Interviewer: One target residue stands out here: an arginine in a loop at the edge of the site, within reach of both antibody chains. The target is an antibiotic biosynthesis monooxygenase family protein from Actinomycetes, and the binder is an antibody Fv, with a heavy chain (HC) and a light chain (LC). The sequences come first.

Target: MIVELAALRVAAADGAAFESAFAEADGIYRRARGWHSARLLRCVEDETRYVIEATWDHIEDQTVTFAKDGLLDEFLALVGSLFVGRPELLHYEPVGSELRRAKVADAP

Starting binder, HC then LC: VH: EVQLVESGGGLVQPGGSLRLSCAASGFTGNYYIMHWVRQAPGKGLEWVASIILRTGDTYYADSVKGRFTISADTSKNTAYLQMNSLRAEDTAVYYCARHNILLPDIPFQYWGQGTLVTVSS VL: DIQMTQSPSSLSASVGDRVTITCRASQSIWWFLAWYQQKPGKAPKLLIYSASDLLSGVPSRFSGSRSGTDFTLTISSLQPEDFATYYCQQYKVAVPTTFGQGTKVEIK

Predicted structure:
């Protein structure tokens, strides 16, 4: 399991258009080898900042195969003109167990 | 220091075979695409073949598909290009190069010195 | 396949001249363009990646820019060591990657 965090900028006036365009990327992601999830996060402190959080089986599914299969080009055709600058991508692997609060059903 | 060193070039007759090697040193991990790129005398650069070291997936230019086979032995940090059914137009200097898939925005930062393959009667 | 067309194929210039080399992609490659310098008998050397980012150790007289599918390498003040052949490369699709045919920069 690899977690991709793609940090990017979008002008404030373009935020709604970008968020709508990202929602349309579902059809692109569903065709991607090794893809599991993607979520768009908007920065509370600065509405021009976003992070795409995506999960993949393997790093090369995102960094190589997504481009090779033409899906990166389709994705950038949807949203790439709205970027201010380039996205900055980093890839993470989870370490150890997730720390979480117990479910409400488990509370006294 | 990181280094790529090609070997195995030489003179061969049309229809013959050669095997090129690319020895890598100073690299850590298998997060690379290894590429072979050739340059005919007085001509530009042409991509030939690639292997994704982590998966073993291979890719070929149409001009060499069916004749060339790329492979890697990660325990020896070495990639290979088996070239069969060689033609005069395969005459070139063959370079190996690496693309770090952890830094996909930086393409071929590391190149070998090249090895000359001459296909002539 | 994505074709990369460089122009000019050669140019003559004097030390101190501003030199501009262009590369046009046959389709959108976004920012996935690199510039290489090659001297006779040597392997290519990466100068610029992501259209405009200088590799560490490359002199600041080199710069790159993008306008749509048109890309430019500029040498602001040509030095004696800059006489070489320059290649662009698209790597939007890392396999296959494609190169321009090259531009030879010669002493006037």
């Amino acid at each position: 399991m690899i977690v991709e965090l793609a940090a990017l900028r979008v002008a404030a006036a373009d935020g709604a258009a970008f968020e709508s365009a990202f929602a349309e990327a579902d059809g692109i992601y569903r065709r991607a080898r090794g893809w599991h999830s993607a979520r768009l996060l908007r920065c509370v402190e600065d509405e021009t900042r976003y992070v795409i959080e995506a999960t993949w089986d393997h790093i090369e599914d995102q960094t190589v195969t997504f481009a090779k299969d033409g899906l990166l080009d389709e994705f950038l055709a949807l949203v790439g003109s709205l970027f201010v600058g380039r996205p900055e991508l980093l890839h993470y692997e989870p370490v150890g167990s997730e720390l979480r609060r117990a479910k409400v059903a488990d509370a006294p | 220091e990181v280094q790529l060193v090609e070997s195995g070039g030489g003179l061969v007759q049309p229809g013959g075979s050669l095997r090129l090697s690319c020895a890598a040193s100073g690299f850590t991990g298998n997060y690379y695409i290894m590429h072979w790129v050739r340059q005919a005398p007085g001509k530009g650069l042409e991509w030939v073949a690639s292997i994704i070291l982590r998966t073993g997936d291979t890719y070929y230019a149409d001009s060499v598909k069916g004749r060339f086979t790329i492979s890697a032995d990660t325990s020896k940090n070495t990639a290979y290009l088996q070239m069969n059914s060689l033609r005069a137009e395969d005459t070139a200097v063959y370079y190996c190069a690496r693309h770090n898939i952890l830094l996909p925005d930086i393409p071929f930062q590391y190149w070998g010195q090249g090895t000359l393959v001459t296909v002539s009667s | 396949d994505i074709q990369m067309t460089q122009s000019p194929s050669s140019l003559s210039a004097s030390v101190g001249d501003r030199v501009t080399i262009t590369c046009r992609a046959s389709q959108s490659i976004w920012w996935f363009l690199a510039w290489y310098q090659q001297k006779p008998g040597k392997a290519p050397k990466l100068l610029i990646y992501s259209a405009s980012d200088l590799l560490s150790g490359v002199p600041s007289r080199f710069s790159g820019s993008r306008s749509g599918t048109d890309f430019t390498l500029t040498i602001s003040s040509l030095q004696p060591e800059d006489f070489a052949t320059y290649y662009c490369q698209q790597y939007k699709v890392a396999v296959p990657t494609t190169f321009g045919q090259g531009t030879k920069v010669e002493i006037k």

Which residue is that arginine, and what surrounds it?

Designer: It's the target's Arg86, counting sequentially along each chain as shown, not by an antibody numbering scheme. In the starting model, HC Asp105 and LC Asp53 both form salt bridges with it, while LC Trp31 and LC Ser50 rest against it. Beyond it runs a helical surface. LC Trp30 covers the target's Leu76, Ala77 and Gly80 and hydrogen-bonds to Asp73. HC Ile33 and HC Ile52 press on Val64, and HC Arg54 pairs with Glu60. The structures and binding effects here are all computed estimates, and only experiments could confirm them.

Interviewer: Start with LC Trp30, then. Would W30Y hurt how this binder sticks to the target?

Designer: Yes, it's predicted to hurt, so the starting binder remains the working design. Tyr30 keeps the hydrogen bond to the target's Asp73, adds hydrogen bonds to the backbone of Asp73 and Ala77, and still touches Leu76. What goes is the tryptophan's coverage of Ala77 and Gly80. The likely reason is size: a smaller ring covers less of the helix, and the extra hydrogen bonds don't seem to make up for it.

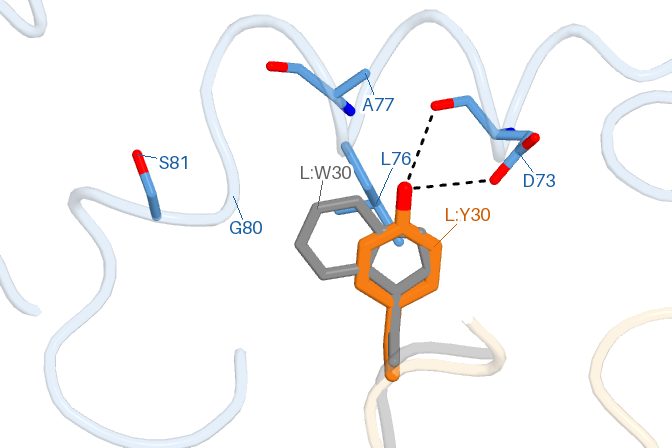
LC W30Y beside the target's Asp73, Leu76, Ala77, Gly80 and Ser81, with the old side chain in gray, the new one in orange and the target's residues in blue. Dashes in these pictures mark polar contacts in a single prediction; only those that persist from model to model count as bonds in the text.

Interviewer: Back to Arg86. LC Ser50 sits against it, and S50D would put an acid there. Should I prioritize that mutation when choosing which binders to make?

Designer: No, deprioritize it; predicted binding falls, and serine stays. That's a surprise from the contacts alone, because Asp50 still lies against the target's Arg86 and gains a salt bridge with it. One possible reason is that Arg86 already has two acidic partners in the working design, so a third negative charge may add little while crowding like charges together.

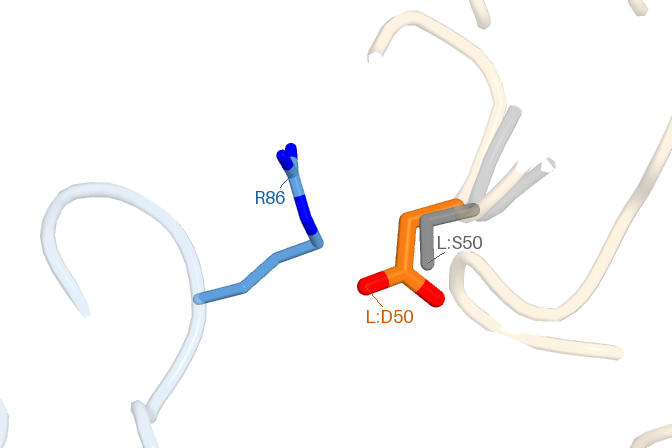
LC S50D next to the target's Arg86.

Interviewer: Return to LC position 30. What does W30F do to the binder's affinity for the target?

Designer: Lowers it, according to the prediction, so Trp30 stays. Phe30 rests on the target's Asp73 and Leu76 but makes no hydrogen bond to Asp73, and it loses Ala77 and Gly80. Set beside W30Y, this is instructive: tyrosine keeps the hydrogen bond, phenylalanine doesn't, and both lose those two small helix residues. The shared loss suggests that the breadth of the tryptophan matters, not just its polar contact.

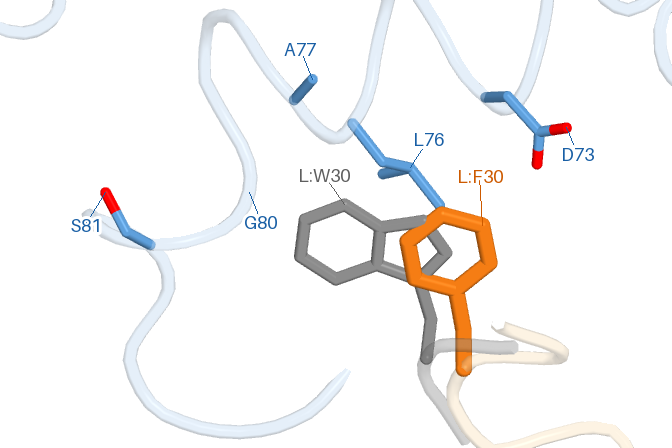
LC W30F near the target's Asp73, Leu76, Ala77, Gly80 and Ser81.

Interviewer: LC Asp53 is one of those acidic partners of Arg86. Would D53T hurt binding?

Designer: No, likely no real effect. The variant is predicted to bind about as well as the working design, which keeps its aspartate. Thr53 swaps the salt bridge for a hydrogen bond to the same target arginine. A neutral polar contact may be enough here, since HC Asp105 still offers Arg86 a negative charge.

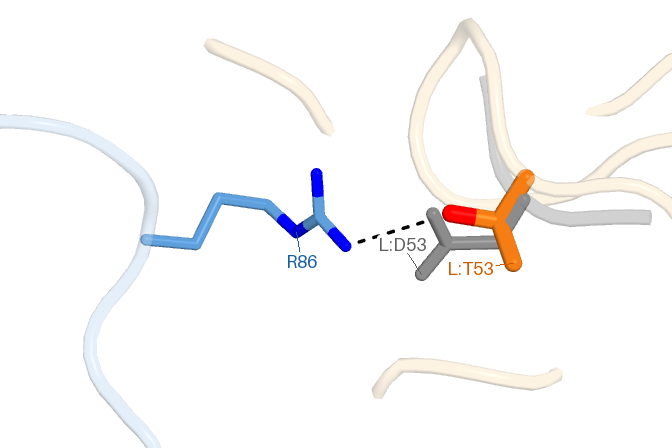
LC D53T facing the target's Arg86.

Interviewer: Now three tyrosines at once: HC D57Y, LC S50Y and LC K92Y. Should I prioritize that variant?

Designer: No, deprioritize it; predicted binding falls a long way, and none of the three is carried forward. In the working design, HC Asp57 pairs with the target's Arg33, LC Ser50 rests on Arg86, and LC Lys92 both lies along Asp73 and forms a salt bridge with it. Two charged partners disappear together, which may contribute. But the model can't place this variant reliably, so its new contacts can't be read, and the blame can't be divided among the three.

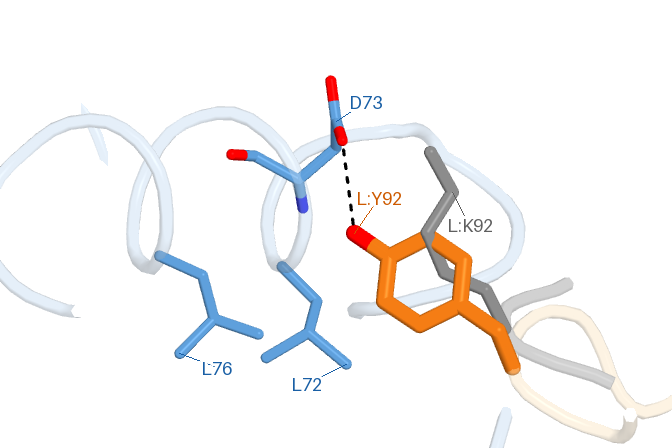
LC K92Y by the target's Leu72, Asp73 and Leu76.

Interviewer: Another triple: HC Y59F, LC W30K and LC S50I. What does it do to affinity?

Designer: Lowers it sharply, by prediction, so the working design is unchanged. Before the mutations, HC Tyr59 lies against the target's Lys68, LC Trp30 covers the helix around Leu76, and LC Ser50 touches Arg86. Again the modelled pose is too uncertain to show what replaces those contacts. Losing the broad ring at LC position 30 fits the two single mutations there, though this variant doesn't isolate it.

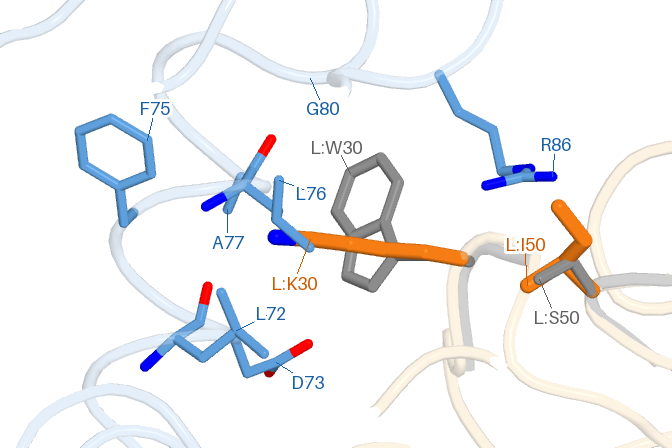
LC W30K and LC S50I, laid onto the earlier design's pose, with the target's Leu72, Asp73, Phe75, Leu76, Ala77, Gly80 and Arg86.

Interviewer: Something gentler: HC T55S, beside the target's Glu60. Would it hurt?

Designer: No, likely no real effect, and the threonine stays in the working design. Thr55 rests against Glu60, while Ser55 only grazes it. Serine is a methyl group smaller, which fits the weaker touch. The cost is probably small because HC Arg54 still holds Glu60 through a salt bridge.

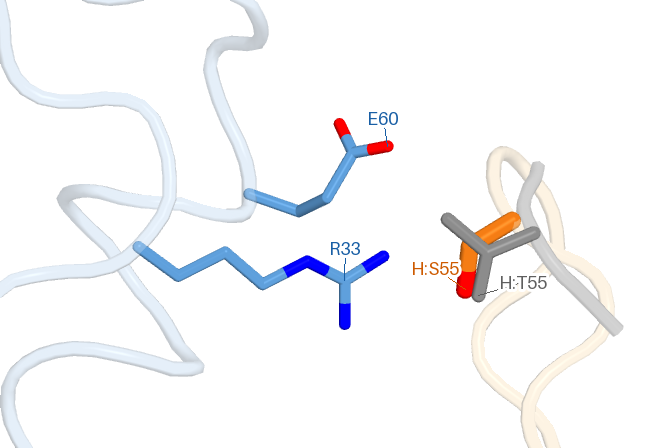
HC T55S close to the target's Arg33 and Glu60.

Interviewer: Next, HC I33R with LC S28T and LC F32M. Should I prioritize this variant?

Designer: No, deprioritize it; the predicted drop is large, and all three mutations are left out. HC Ile33 presses on the target's Val64, but Arg33 of the binder finds no lasting contact. HC Ile52 also loses Val64, and HC Thr55 loses Glu60. On the light chain, Phe32 sits on Leu72, whereas Met32 only brushes Leu76. Residue 28 matters little to the contacts either way. HC Asp57 trades the target's Arg33 for Lys68, and LC Val93 gains Ala67. A charged side chain suits greasy Val64 poorly, which may be part of the problem, but the three effects aren't separated.

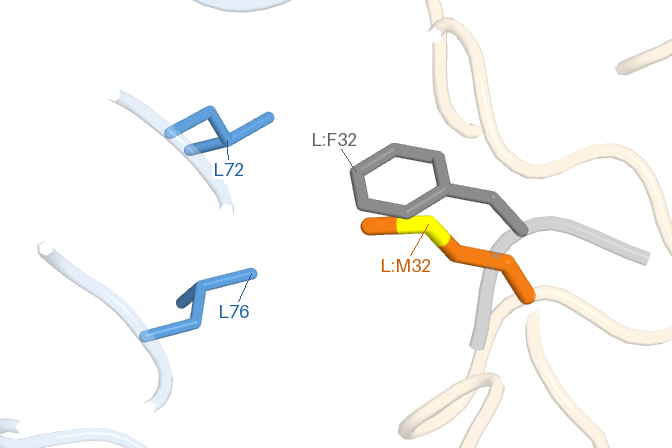
LC F32M near the target's Leu72 and Leu76.

Interviewer: What do HC Y31L, LC S28D and LC S50K do together to affinity?

Designer: They lower it sharply in the prediction, and the working design stands. In that design HC Tyr31 covers the target's Ile59, LC Ser28 hardly meets Asp73, and LC Ser50 lies on Arg86. Two of the changes put like charges near each other: Asp28 near the target's Asp73, and Lys50 near Arg86. Repulsion could therefore contribute, but the variant has no dependable modelled pose, so that remains a guess.

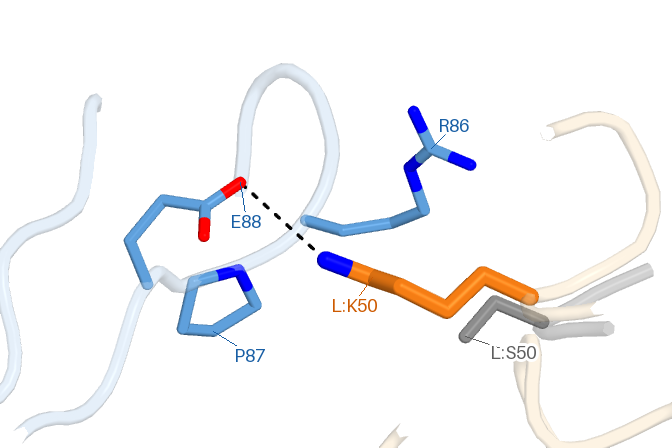
LC S50K by the target's Arg86, Pro87 and Glu88.

Interviewer: LC position 28 on its own, then. Would S28H hurt?

Designer: No, likely no real effect; predicted binding is about the same, and serine is kept. Both Ser28 and His28 make only fleeting contact with the target's Asp73. The position seems to lie at the rim, where a larger polar side chain changes little.

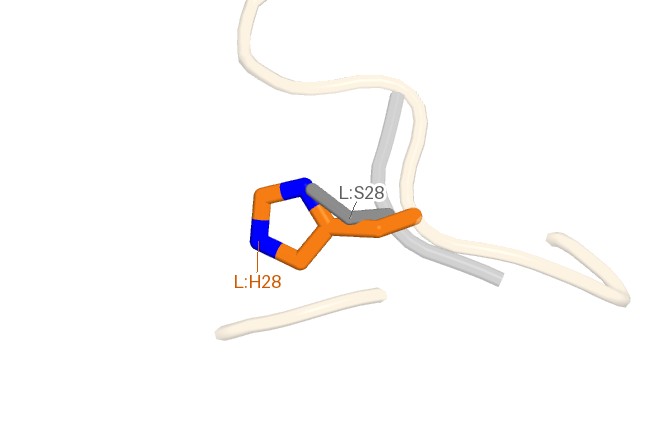
LC S28H, with no target residue close enough to be drawn.

Interviewer: And HC Asp57, the partner of the target's Arg33? Should I prioritize D57F?

Designer: No, deprioritize it; binding is predicted to fall, so the aspartate stays. Asp57 makes a salt bridge with Arg33, and Phe57 holds nothing on the target steadily. The simplest inference is that an uncharged ring can't replace that charge pairing and finds no greasy surface of its own.

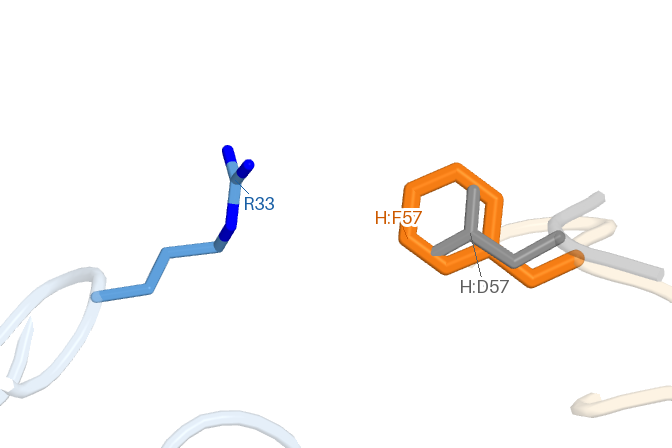
HC D57F near the target's Arg33.

Interviewer: LC Lys92 has a salt bridge too, with the target's Asp73. What does K92I do to affinity?

Designer: Raises it, by prediction, and Ile92 joins the working design from here on. The salt bridge to Asp73 is gone, yet Ile92 still lies against that residue, and neighbouring LC Val93 now reaches Ala67. The bridge between HC Asp57 and the target's Arg33 also drops out of the model, so that bridge can't be indispensable. A plausible reason for the gain is that isoleucine, being greasy, is cheaper to bury at the interface than a charged lysine.

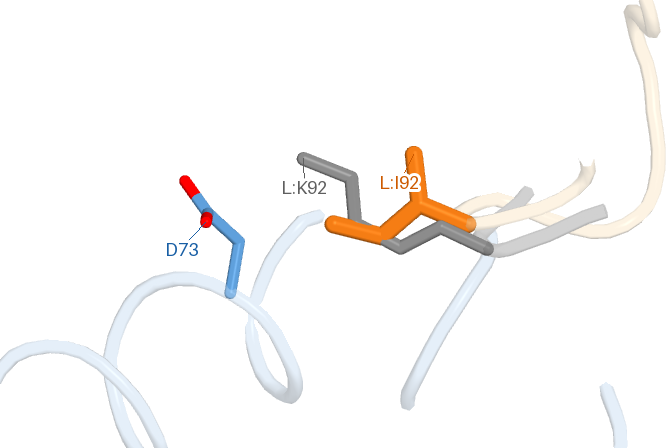
LC K92I against the target's Asp73.

Interviewer: With Ile92 in place, take HC I33L, HC R54Q and HC L102W. Would they hurt?

Designer: Yes, they're predicted to hurt badly, and none is kept. Leu33 has only a light touch on the target's Val64, where Ile33 sits firmly. Gln54 loses both the salt bridge and the contact with Glu60, and HC Ile101 lets go of Glu60 as well. Trp102 still covers Ile59, as Leu102 does. Losing the positive charge opposite Glu60 is a likely contributor, though the variant can't show how much each mutation costs.

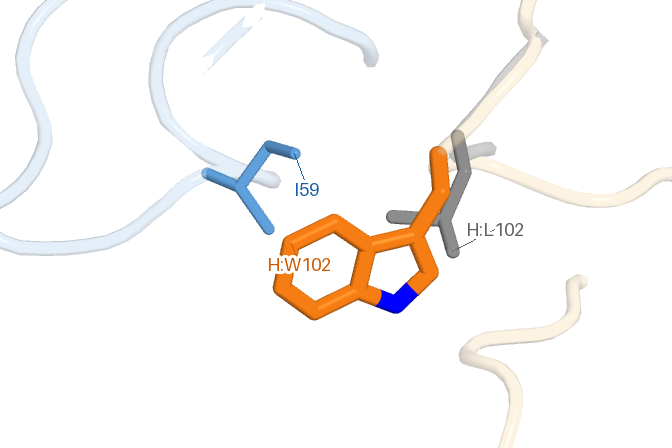
HC L102W over the target's Ile59.

Interviewer: Next come HC N30D, HC D105Y and LC V93T. Should I prioritize them?

Designer: Yes, prioritize them; predicted binding rises, and all three enter the working design alongside Ile92. With Ile92 present, HC Asp105 no longer has a steady hold on the target. Tyr105 lies across Arg86, Pro87 and Leu89 and hydrogen-bonds to the backbone of Pro87. Thr93 stays on Ala67, as Val93 does, and HC position 30 touches nothing before or after. Tyr105 brings the only new contacts, so its broad, partly polar ring is the likeliest source of the gain, but the three arrive together.

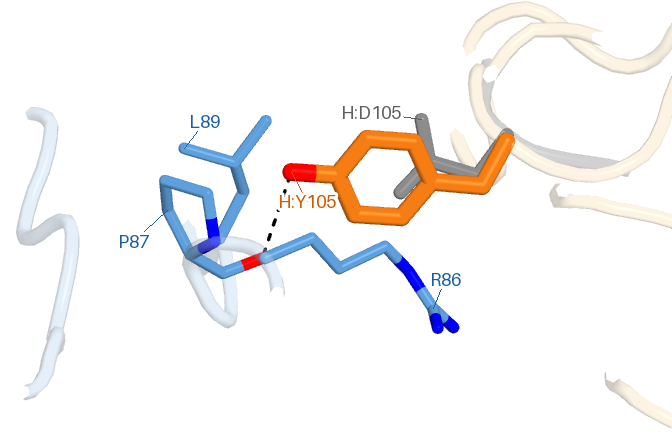
HC D105Y with the target's Arg86, Pro87 and Leu89.

Interviewer: Against that updated design, what do HC P104T, HC Q109E and LC L55Q do to affinity?

Designer: They lower it, according to the prediction, and the working design keeps its residues. Thr104 still rests on the target's Thr63, as Pro104 does, and positions HC 109 and LC 55 have no steady contact either way. The visible damage is next door: HC Tyr105 loses Pro87, both the packing and the hydrogen bond. HC Tyr59 gains a hydrogen bond to Lys68, which evidently doesn't compensate. Proline is more rigid than threonine, so P104T may loosen the loop, but that's unproven.

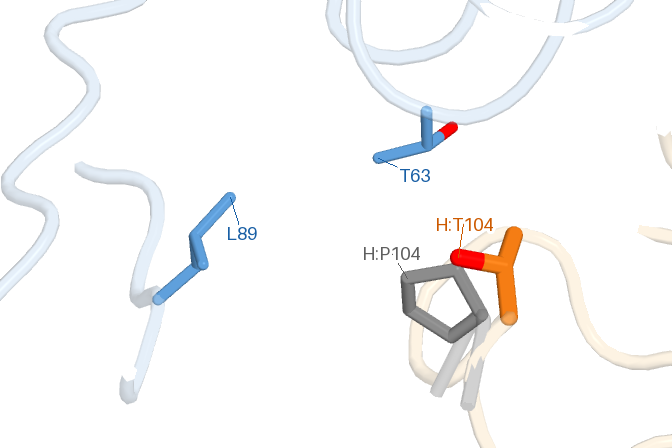
HC P104T near the target's Thr63 and Leu89.

Interviewer: HC Gly29 doesn't touch the target at all. Would G29F hurt?

Designer: Yes, it's predicted to hurt, so glycine stays. Phe29 makes no steady contact either, but HC Tyr31 loses the target's Ile59 and HC Tyr105 loses Pro87. Glycine has no side chain, so a bulky ring there probably disturbs the loop that carries Tyr31.

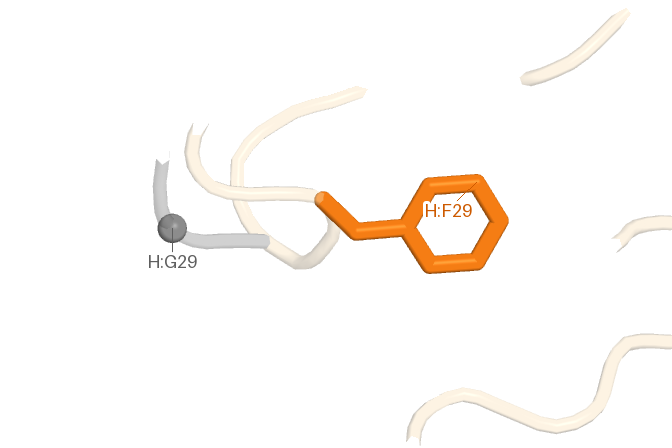
HC G29F, with the old binder laid onto the new pose and no target residue close enough to be drawn.

Interviewer: Should I prioritize HC Y59W, HC Y105L and LC S50L as a set?

Designer: No, deprioritize the set; predicted binding falls steeply, and all three are left out. Trp59 still covers the target's Lys68, and Leu50 still rests on Arg86. Leu105, however, has no lasting contact, where Tyr105 holds Arg86, Pro87 and Leu89. Leucine has neither the aromatic ring nor the hydroxyl, so that loss is the clearest suspect, though not an isolated one.

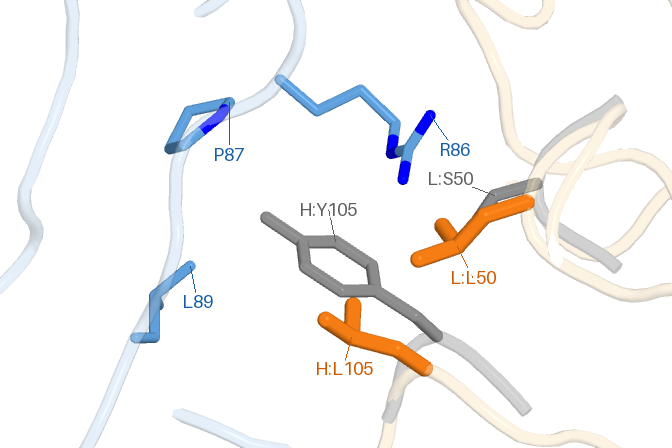
HC Y105L and LC S50L around the target's Arg86, Pro87 and Leu89.

Interviewer: And HC I52G, HC D57N and LC I92K? What do they do to affinity?

Designer: They lower it in the prediction, and the working design stands. Gly52 gives up the target's Val64, and Asn57 loses even the slight touch Asp57 has on Arg33. Lys92 recovers its salt bridge and its packing against Asp73, and HC Thr55 settles on Glu60, yet the variant still ranks lower. Removing the greasy side chain at HC position 52 probably matters, but the shares can't be separated.

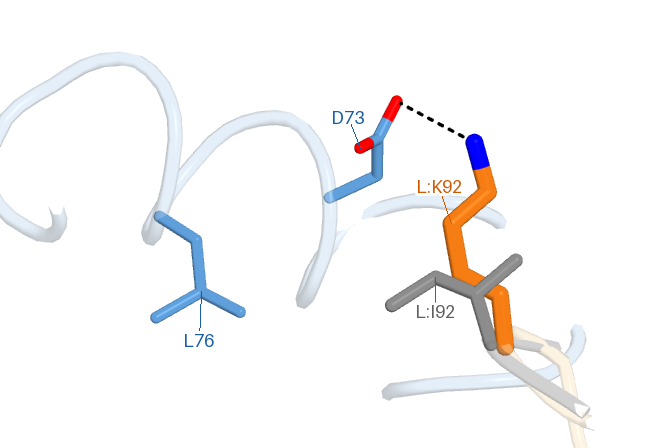
LC I92K by the target's Asp73 and Leu76.

Interviewer: So which binder comes out on top?

Designer: The working design as it now stands: the starting binder plus LC K92I, HC N30D, HC D105Y and LC V93T. It's predicted to bind far better than the start.

Best predicted binder, HC then LC: VH: EVQLVESGGGLVQPGGSLRLSCAASGFTGDYYIMHWVRQAPGKGLEWVASIILRTGDTYYADSVKGRFTISADTSKNTAYLQMNSLRAEDTAVYYCARHNILLPYIPFQYWGQGTLVTVSS VL: DIQMTQSPSSLSASVGDRVTITCRASQSIWWFLAWYQQKPGKAPKLLIYSASDLLSGVPSRFSGSRSGTDFTLTISSLQPEDFATYYCQQYITAVPTTFGQGTKVEIK

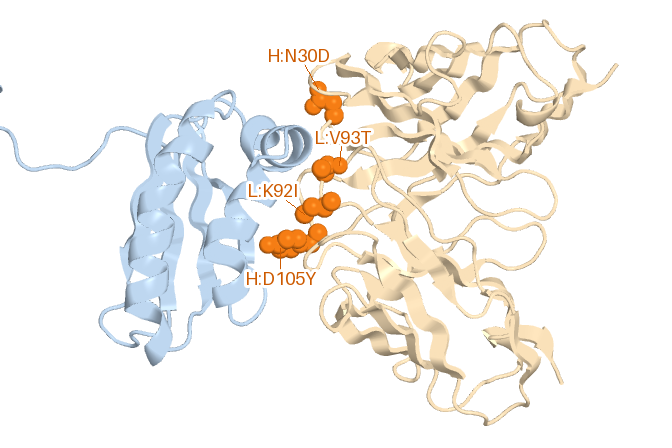
The whole complex, with the target in pale blue, the binder in pale orange and the side chains that differ from the start as orange spheres.

Interviewer: What does this target want from a binder?

Designer: The predictions favor a broad aromatic at LC position 30, and tryptophan specifically: tyrosine and phenylalanine each fall short there as single mutations. Next to it, LC position 92 does better with greasy isoleucine than with lysine, even at the price of a salt bridge to Asp73. Around Arg86 and Pro87, tyrosine at HC position 105 looks best, while LC position 50 is best left as serine. Aspartate fails there alone, and every larger replacement appears only in a losing combination.

On the heavy chain, keep isoleucines at positions 33 and 52 against Val64, and arginine at 54 opposite Glu60, though the evidence for these comes from combined mutations. Avoid phenylalanine at HC positions 57 and 29, the second despite its lack of contact. HC position 55, LC position 28 and LC position 53 tolerate the small single changes tried. The broader lesson is to avoid counting salt bridges as automatic gains: here, coverage by a side chain that suits its surroundings often predicts better.